# Tuning a nanobody against a Bacteroidales Arm DNA-binding domain-containing protein

The target is an Arm DNA-binding domain-containing protein from Bacteroidales, or possibly one domain of it: MATIKVKFRASSVEMKEGSLYYQVIHNRLARQVHTGYKLFPSEWDAGISEIVMDSGTEGGRRNYLLSVKTALAENLSRLRSIIAQQGCF

The starting nanobody, numbered sequentially rather than by an antibody scheme: EVQLVESGGGLVQAGGSLRLSCAASGFTVERNSMTWYRQAPGKEREWVAAIFASGITNYADSVKGRFTISRDNSKNTVYLQMNSLKPEDTAVYYCNVFVIRPSLRGNNYWGQGTQVTVSS

Folding the sequences together gives this model.
């Protein structure tokens, strides 16, 4: 059975957005599926693996972050379907 | 092969309307979230609107109420209806999709863009 987690990789360039990816773990093997979605480090809580939107997040940025959350959920469902069809990766 | 082709851009006076199209091939717009971005000269690319596989839509505050994203699944095409255009909307508009393939490889695909110029 595969485990899928959403992970964030910060940019090595200071003040630049980092990237979101999926980590797929099956039989202790890990594979990364990069999404192309970008976040600032302040927009990610690694402890709970969630996008953070507080009262200070501007409306336009908030809408972008909500769209990323929705897209992540849809892509996770698709990823689970692919893995279930193939039995493993 | 995934391809995205934008069209419908042009020159329009402030207050006018344009309808952009994004014709897709190599995947279905019905089953994948589709996004419009725009990029003005000297500025970073800006997220504009999304339509999700579920049919739910979301918009940047700067365009909400003026722009409408929609799709026609039978033509495998996504649209951006732009009304009440402002000079600030001047940009190259790109459509984008993230597709996860059976190989578990995810890719973002971008079209070549279509220029929208709004004159005062």

All structures and binding effects here are predicted from modeled interfaces, not measured.

## CDR3 and the surface around target Ile82

Leu104Ile, placed in the starting nanobody, shifts predicted binding favorably and is carried forward. This CDR3 leucine lies against target Arg31, Ile82, Ile83 and Phe89. Isoleucine keeps Arg31 and Ile82 and trades the others for Leu79. The side chains are the same size, so the gain probably reflects how their branching fits this largely hydrophobic surface.

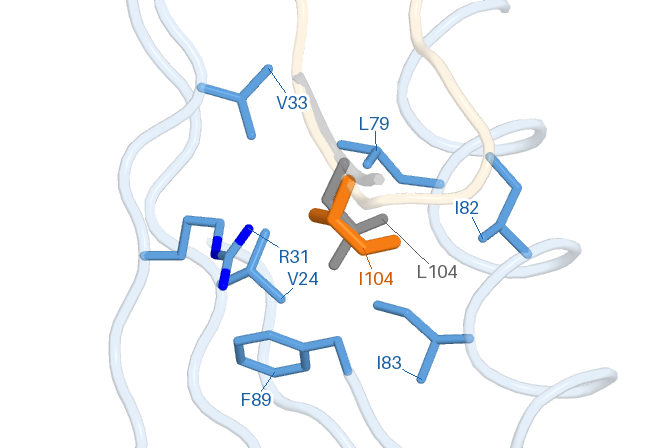
Leu104Ile, with the old side chain gray, the new one orange, and target residues including Arg31, Leu79 and Ile82 blue. Only one of the repeated predictions is pictured each time, with dashes for its possible hydrogen bonds; the text follows the consensus of the predictions, so the two can differ.

In the Phe98Tyr/Ile104Trp variant, the predicted interaction is weaker than in the best design so far. Tyr98 keeps phenylalanine's packing and adds a hydrogen bond to the backbone of target His34. Trp104 reaches target Val24, Ile83 and Cys88 and hydrogen-bonds to Gln86, but leaves Leu79 and Ile82. The new bonds may not repay that lost packing, though either mutation could be responsible.

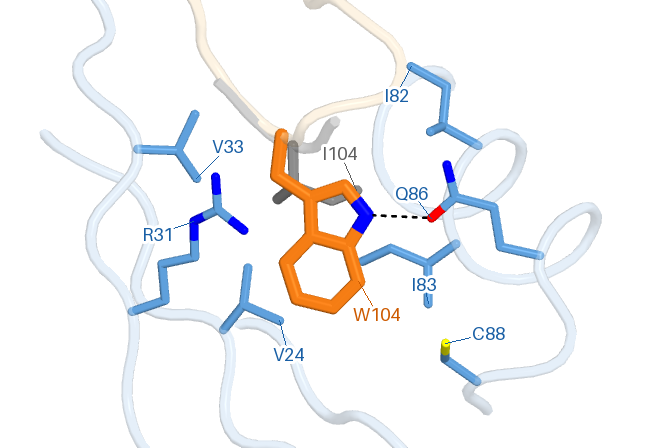
Ile104Trp among target Val24, Arg31, Ile83, Gln86 and Cys88.

## CDR2 beside target Asn63 and Ser67

Modeling suggests that Asn58Phe greatly loosens binding relative to the best design so far. The binder's Asn58 hydrogen-bonds to target Ser67 and the backbone of Asn63, which a phenyl ring cannot do. The variant has no reliable pose, but the ring might also crowd binder Phe52, which already covers target Ser67 and Thr70.

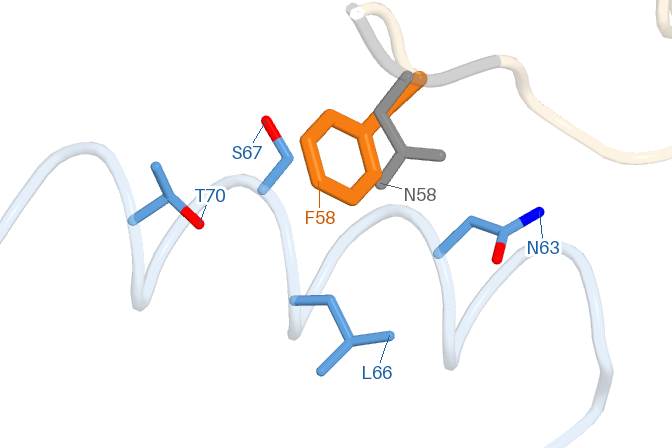
Asn58Phe beside target Asn63, Leu66, Ser67 and Thr70.

## CDR3 along the target's strand and loop

Pro102Leu/Arg105Pro, placed in the best design so far, shifts predicted binding sharply for the worse. Pro102 makes a backbone hydrogen bond to target Gln86, while Arg105 only grazes target Val33. The new complex is too uncertain to read, but removing one proline and adding another could well reshape CDR3.

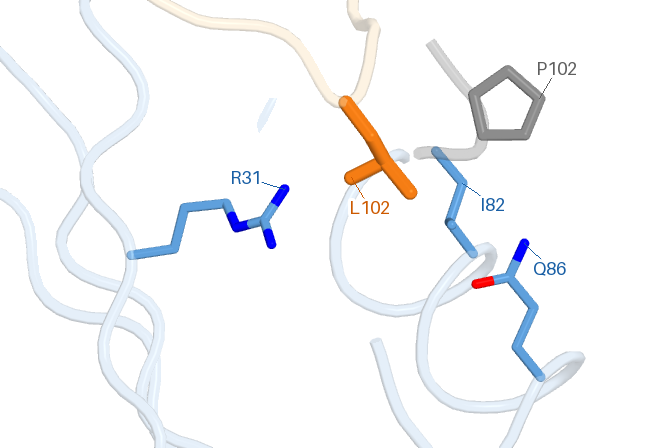
Pro102Leu laid onto the earlier design's pose, near target Arg31, Ile82 and Gln86.

In the Ile104Leu/Gly106Ala variant, the computed interaction weakens. Ala106 rests on target Val33, which glycine hardly reaches, but the restored leucine gives up target Arg31 and Leu79 and sits on Ile82 and Ile83. That agrees with the earlier preference for isoleucine, although losing a flexible glycine may also cost something.

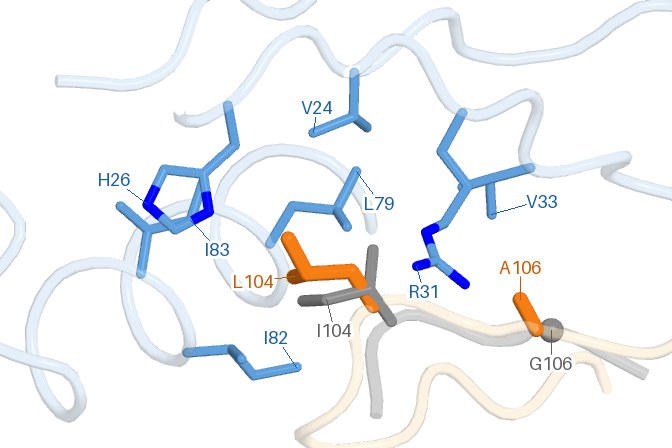
Ile104Leu/Gly106Ala with target Arg31, Val33, Leu79, Ile82 and Ile83.

Modeling suggests that Phe98Tyr/Arg105His loosens binding severely. In the best design so far, Phe98 lies against target His34, Thr35 and Asn75, and Arg105 makes little contact. The variant cannot be placed with confidence, so contacts do not explain the loss. Tyr98 has now appeared in two weaker designs, but never alone.

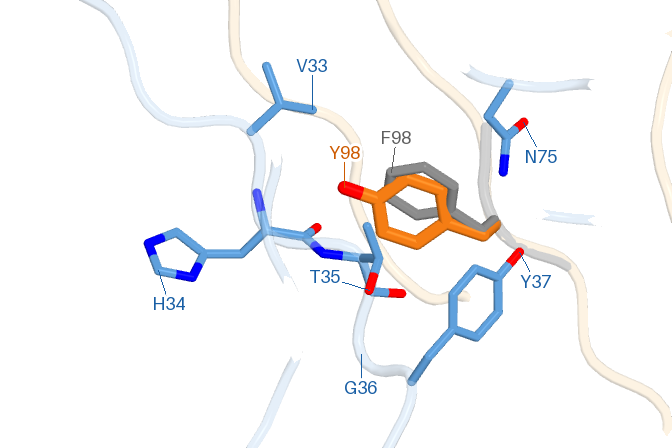
Phe98Tyr laid onto the earlier design's pose, near target His34, Thr35 and Asn75.

## Target Glu74 and the loop around Tyr37

Phe52Ser/Asn108Met shifts predicted binding favorably, and both mutations join the best design so far. In CDR2, Phe52 covers target Ser67, Thr70 and Ala71, whereas Ser52 hydrogen-bonds to target Glu74. Binder Ser54 also gains a bond to that carboxylate, while binder Ser33 loses its own and Asn58 lets go of the target Asn63 backbone.

In CDR3, Met108 exchanges asparagine's hydrogen bond to the target Thr35 backbone for packing against Gly36 and Tyr37, and binder Phe98 now reaches Tyr37 too. Hydroxyls suit a carboxylate and methionine suits an aromatic neighbor, so either site could supply the gain.

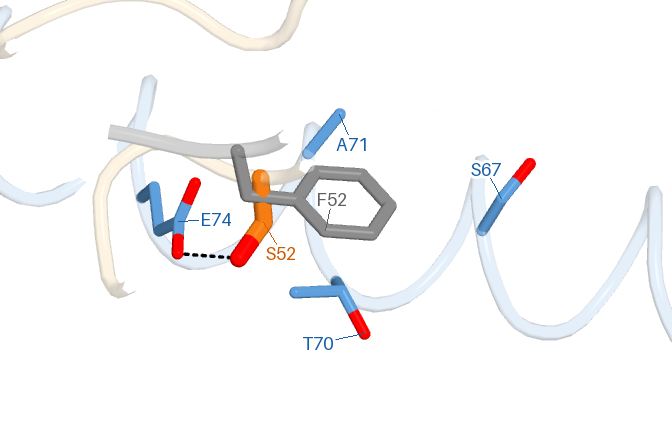
Phe52Ser facing target Ser67, Thr70, Ala71 and Glu74.

In the Phe98Leu/Ile104Leu variant, the predicted interaction is about preserved, and the best design so far stands. Leu98 holds target Thr35 and Tyr37 but loses His34 and Asn75. Ile104, now modeled against target Ile82, Ile83 and Phe89, keeps only Ile82 as a leucine. Binder Ile100 picks up target Tyr22 and Val33, which may compensate.

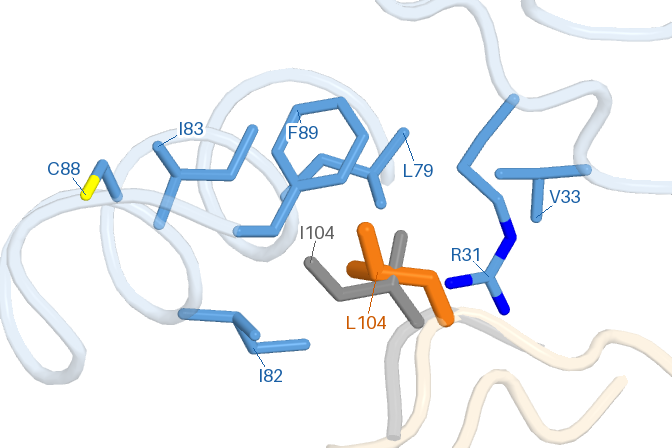
Ile104Leu near target Ile82, Ile83 and Phe89.

## The edge at target Arg78

The modeled complex suggests that Arg31Trp, in the binder's CDR1, makes no clear difference to binding, and it is not kept. The arginine lies against target Arg78, positive charge beside positive charge. Tryptophan removes that pairing but also most of the contact, so the effects may cancel, or the position may matter little.

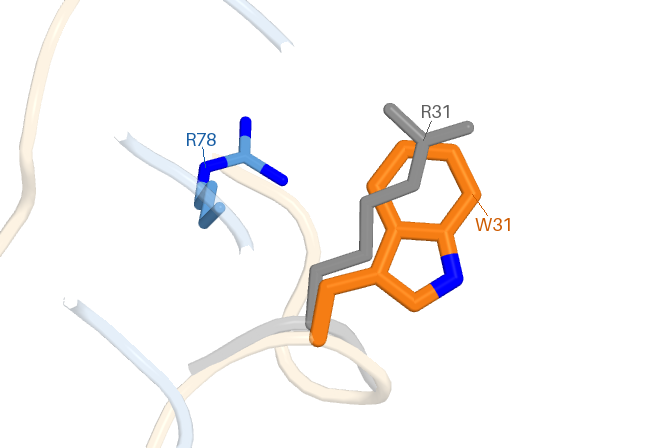
The binder's Arg31Trp next to target Arg78.

Arg31Ser/Ala53Val, placed in the best design so far, leaves predicted binding about where it was and is not carried forward. Ser31 makes no lasting contact with the target. Val53 keeps alanine's backbone hydrogen bond to target Glu74 and adds packing there. Again, removing the like-charge pair brings no evident benefit.

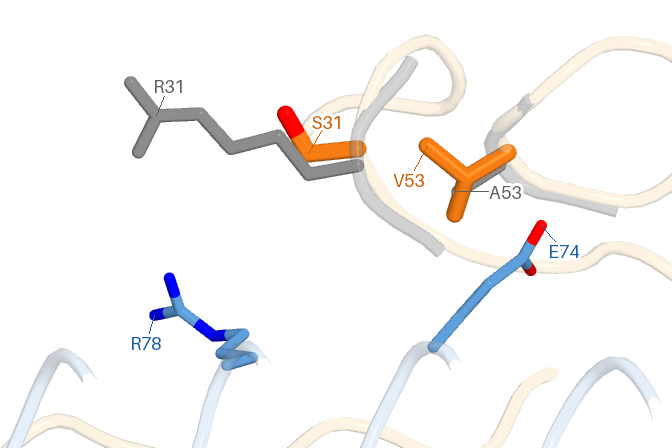
The binder's Arg31Ser/Ala53Val with target Glu74 and Arg78.

## CDR3 at target His34 and Asn75

In the Phe98Leu/Pro102Gly variant, the predicted interaction weakens. Leu98 again loses target His34 and Asn75, while binder Ile100 gains Tyr22 and Val33. Neither proline nor glycine at 102 makes much contact here, but binder Ser103 loses its backbone hydrogen bond to target Arg31. Since Leu98 is tolerated in another pairing, a floppier loop is a plausible cause, though not an isolated one.

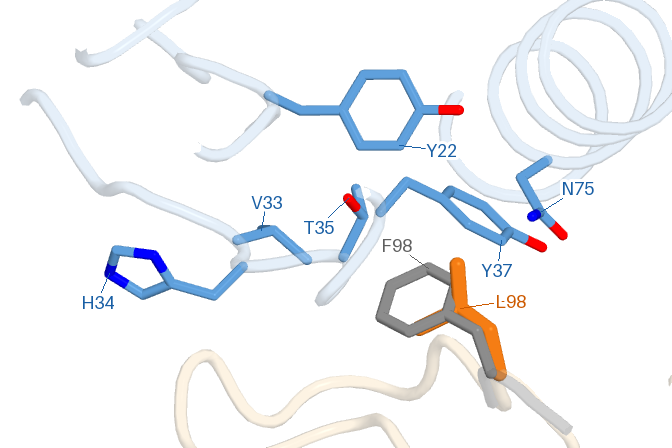
Phe98Leu among target His34, Thr35, Tyr37 and Asn75.

## CDR2 along the target helix

The modeled complex suggests that Ser52Asn loosens binding relative to the best design so far. Asparagine settles against target Thr70 instead of hydrogen-bonding to Glu74. Binder Ser54 also loses its side-chain bond to Glu74, although binder Ser33 regains one. The short hydroxyl seems to fit this carboxylate better than a longer amide does.

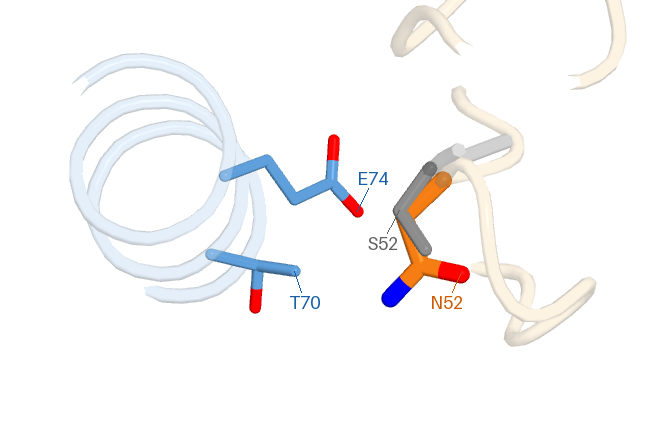
Ser52Asn with target Thr70 and Glu74.

Asn58Phe/Arg101Phe, placed in the best design so far, shifts predicted binding favorably, and both are kept. Asn58 by now only leans on target Ser67, whereas Phe58 spreads across Leu66, Ser67 and Thr70. Binder position 101 merely brushes target Ile82 before and after, and Ile104 regains target Leu79.

Compare the large predicted loss from Asn58Phe earlier. Ser52 has probably freed room for the ring, and the asparagine no longer has hydrogen bonds to lose. Still, Arg101Phe comes with it and may contribute, perhaps by removing a positive charge.

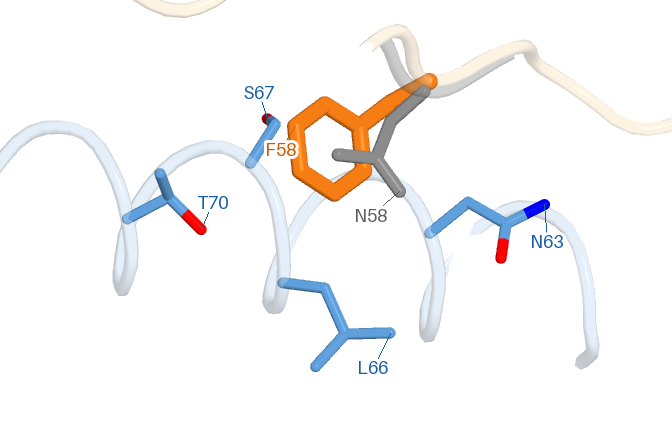
Asn58Phe beside target Asn63, Leu66, Ser67 and Thr70.

## The hydrophobic face of CDR3

In the Phe98Ser/Ile104Leu variant, the computed interaction weakens. Ser98 hydrogen-bonds to the target Thr35 backbone and still meets Tyr37, but loses His34 and Asn75. Leu104 moves from target Arg31, Leu79 and Ile82 to Ile83 and Phe89. The new polar contact apparently does not offset the altered packing at these positions.

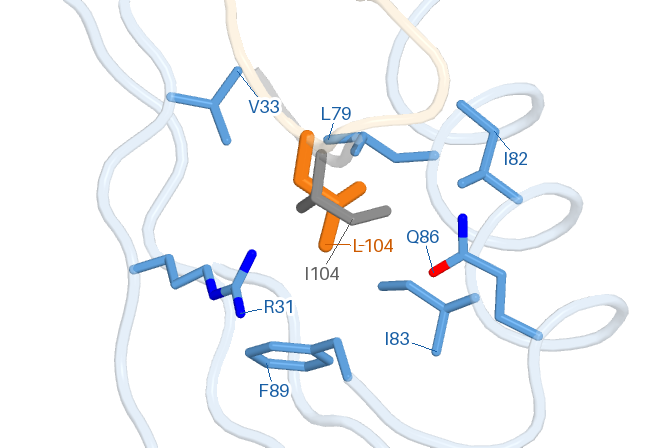
Ile104Leu with target Arg31, Leu79, Ile82, Ile83 and Phe89.

The modeled complex suggests that Ser103Leu/Gly106Phe loosens binding greatly. Leu103 touches target Phe89 but lacks serine's backbone bond to target Arg31, and Phe106 reaches target Val24, Val33 and Leu79. Meanwhile, binder Phe98 shifts from target His34 and Tyr37 to Tyr22 and Val33, and Pro102 loses its backbone bond to target Gln86. The added bulk appears to displace the loop.

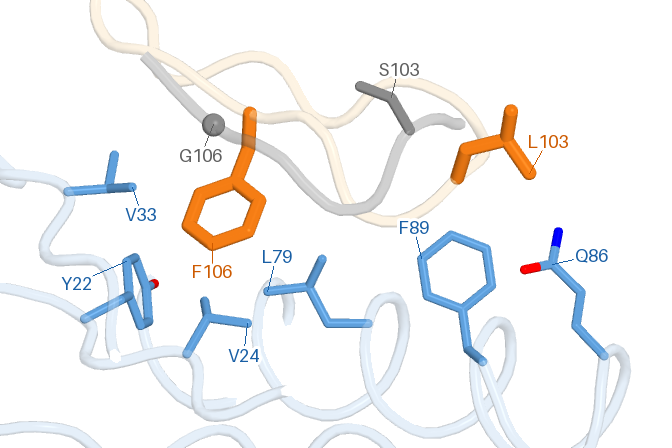
Ser103Leu/Gly106Phe, with the old binder laid onto the new pose, near target Val24, Val33, Leu79 and Phe89.

Phe98Leu/Met108Glu, placed in the best design so far, shifts predicted binding unfavorably. Leu98 once more retains only target Thr35 and Tyr37. Glu108 just skims target Gly36, where methionine lies against both Gly36 and Tyr37. A carboxylate is probably a poor partner for this uncharged patch, though the mutations may share the cost.

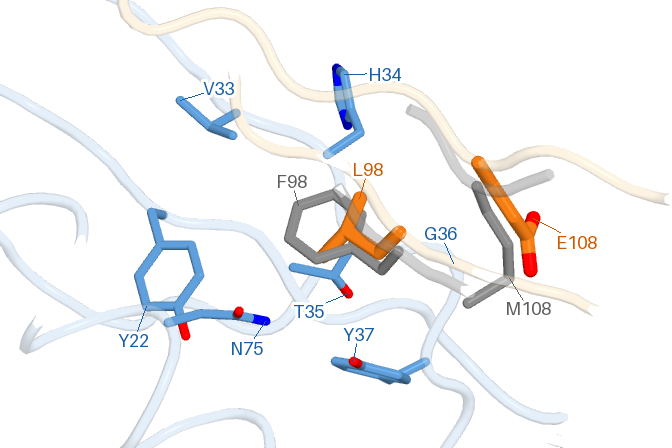
Phe98Leu/Met108Glu with target His34, Thr35, Gly36, Tyr37 and Asn75.

## CDR1 and CDR2 from target Asn63 to Glu74

In the Tyr59Phe variant, the predicted interaction is essentially preserved, and the tyrosine stays. Both residues hydrogen-bond to target Asn63 through their backbone, so the hydroxyl seems dispensable for this contact.

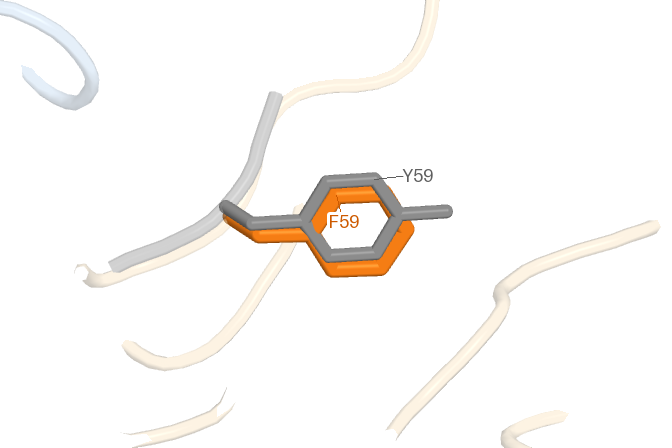
Tyr59Phe, with no target residue near enough to be drawn.

The modeled complex suggests that Ser33Trp/Ser54Lys loosens binding greatly. Binder Ser33 has only marginal contacts, whereas Trp33 covers target Ser67, Thr70, Ala71 and Glu74. Lys54 hardly reaches Glu74 despite its complementary charge, and serine's backbone and side-chain bonds are gone. Binder Phe98 also loses target Tyr37 and Ile104 loses Leu79, which suggests that the disturbance spreads to CDR3.

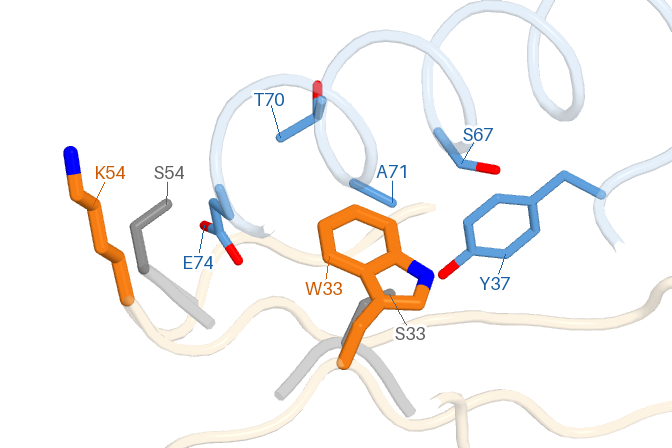
Ser33Trp/Ser54Lys with target Tyr37, Ser67, Thr70, Ala71 and Glu74.

## The whole interface

The best design overall carries Phe52Ser/Asn58Phe/Arg101Phe/Leu104Ile/Asn108Met. It is predicted to bind far better than the starting nanobody, and its interface is modeled with confidence.

Its sequence: EVQLVESGGGLVQAGGSLRLSCAASGFTVERNSMTWYRQAPGKEREWVAAISASGITFYADSVKGRFTISRDNSKNTVYLQMNSLKPEDTAVYYCNVFVIFPSIRGNMYWGQGTQVTVSS

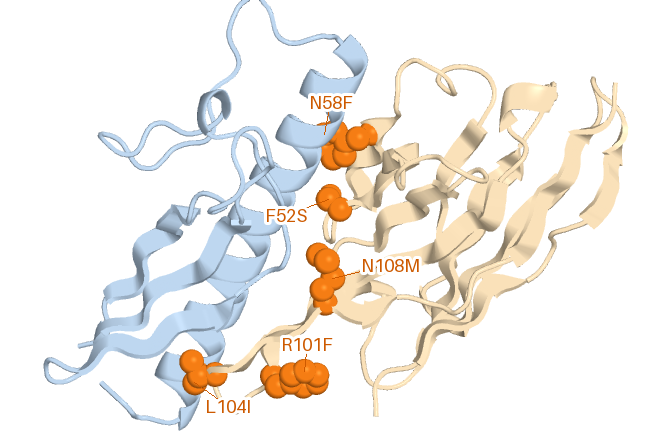
The final complex, with the target pale blue, the binder pale orange and the side chains that differ from the start as orange spheres.

In CDR2, the predictions favor small hydrogen-bonding residues around target Glu74: serines at binder positions 52 and 54, supported by the backbone of 53. Phenylalanine at 58 covers target Leu66, Ser67 and Thr70, but is favored only in a design that also has Ser52, Phe101 and Met108. Framework Trp47 and Asp61, never mutated, meet the target between Gly59 and Tyr64. Binder positions 31 and 59 tolerate the changes tried.

In CDR3, they favor hydrophobic side chains that fit without moving the loop: Phe98 against target His34, Thr35, Tyr37 and Asn75, Ile104 against target Arg31, Leu79 and Ile82, and Met108 against target Gly36 and Tyr37. Leucines at 98 and 104 at best break even. The unchanged Ile100 adds packing, and the backbones of Pro102 and Ser103 tie the loop to target Gln86 and Arg31.

The predictions disfavor asparagine at 52 and phenylalanines at both 52 and 58. On the less direct evidence of paired mutations, they also argue against replacing Pro102 or Arg105, putting tyrosine or serine at 98 or glutamate at 108, and adding bulk at 33, 54, 103, 104 or 106.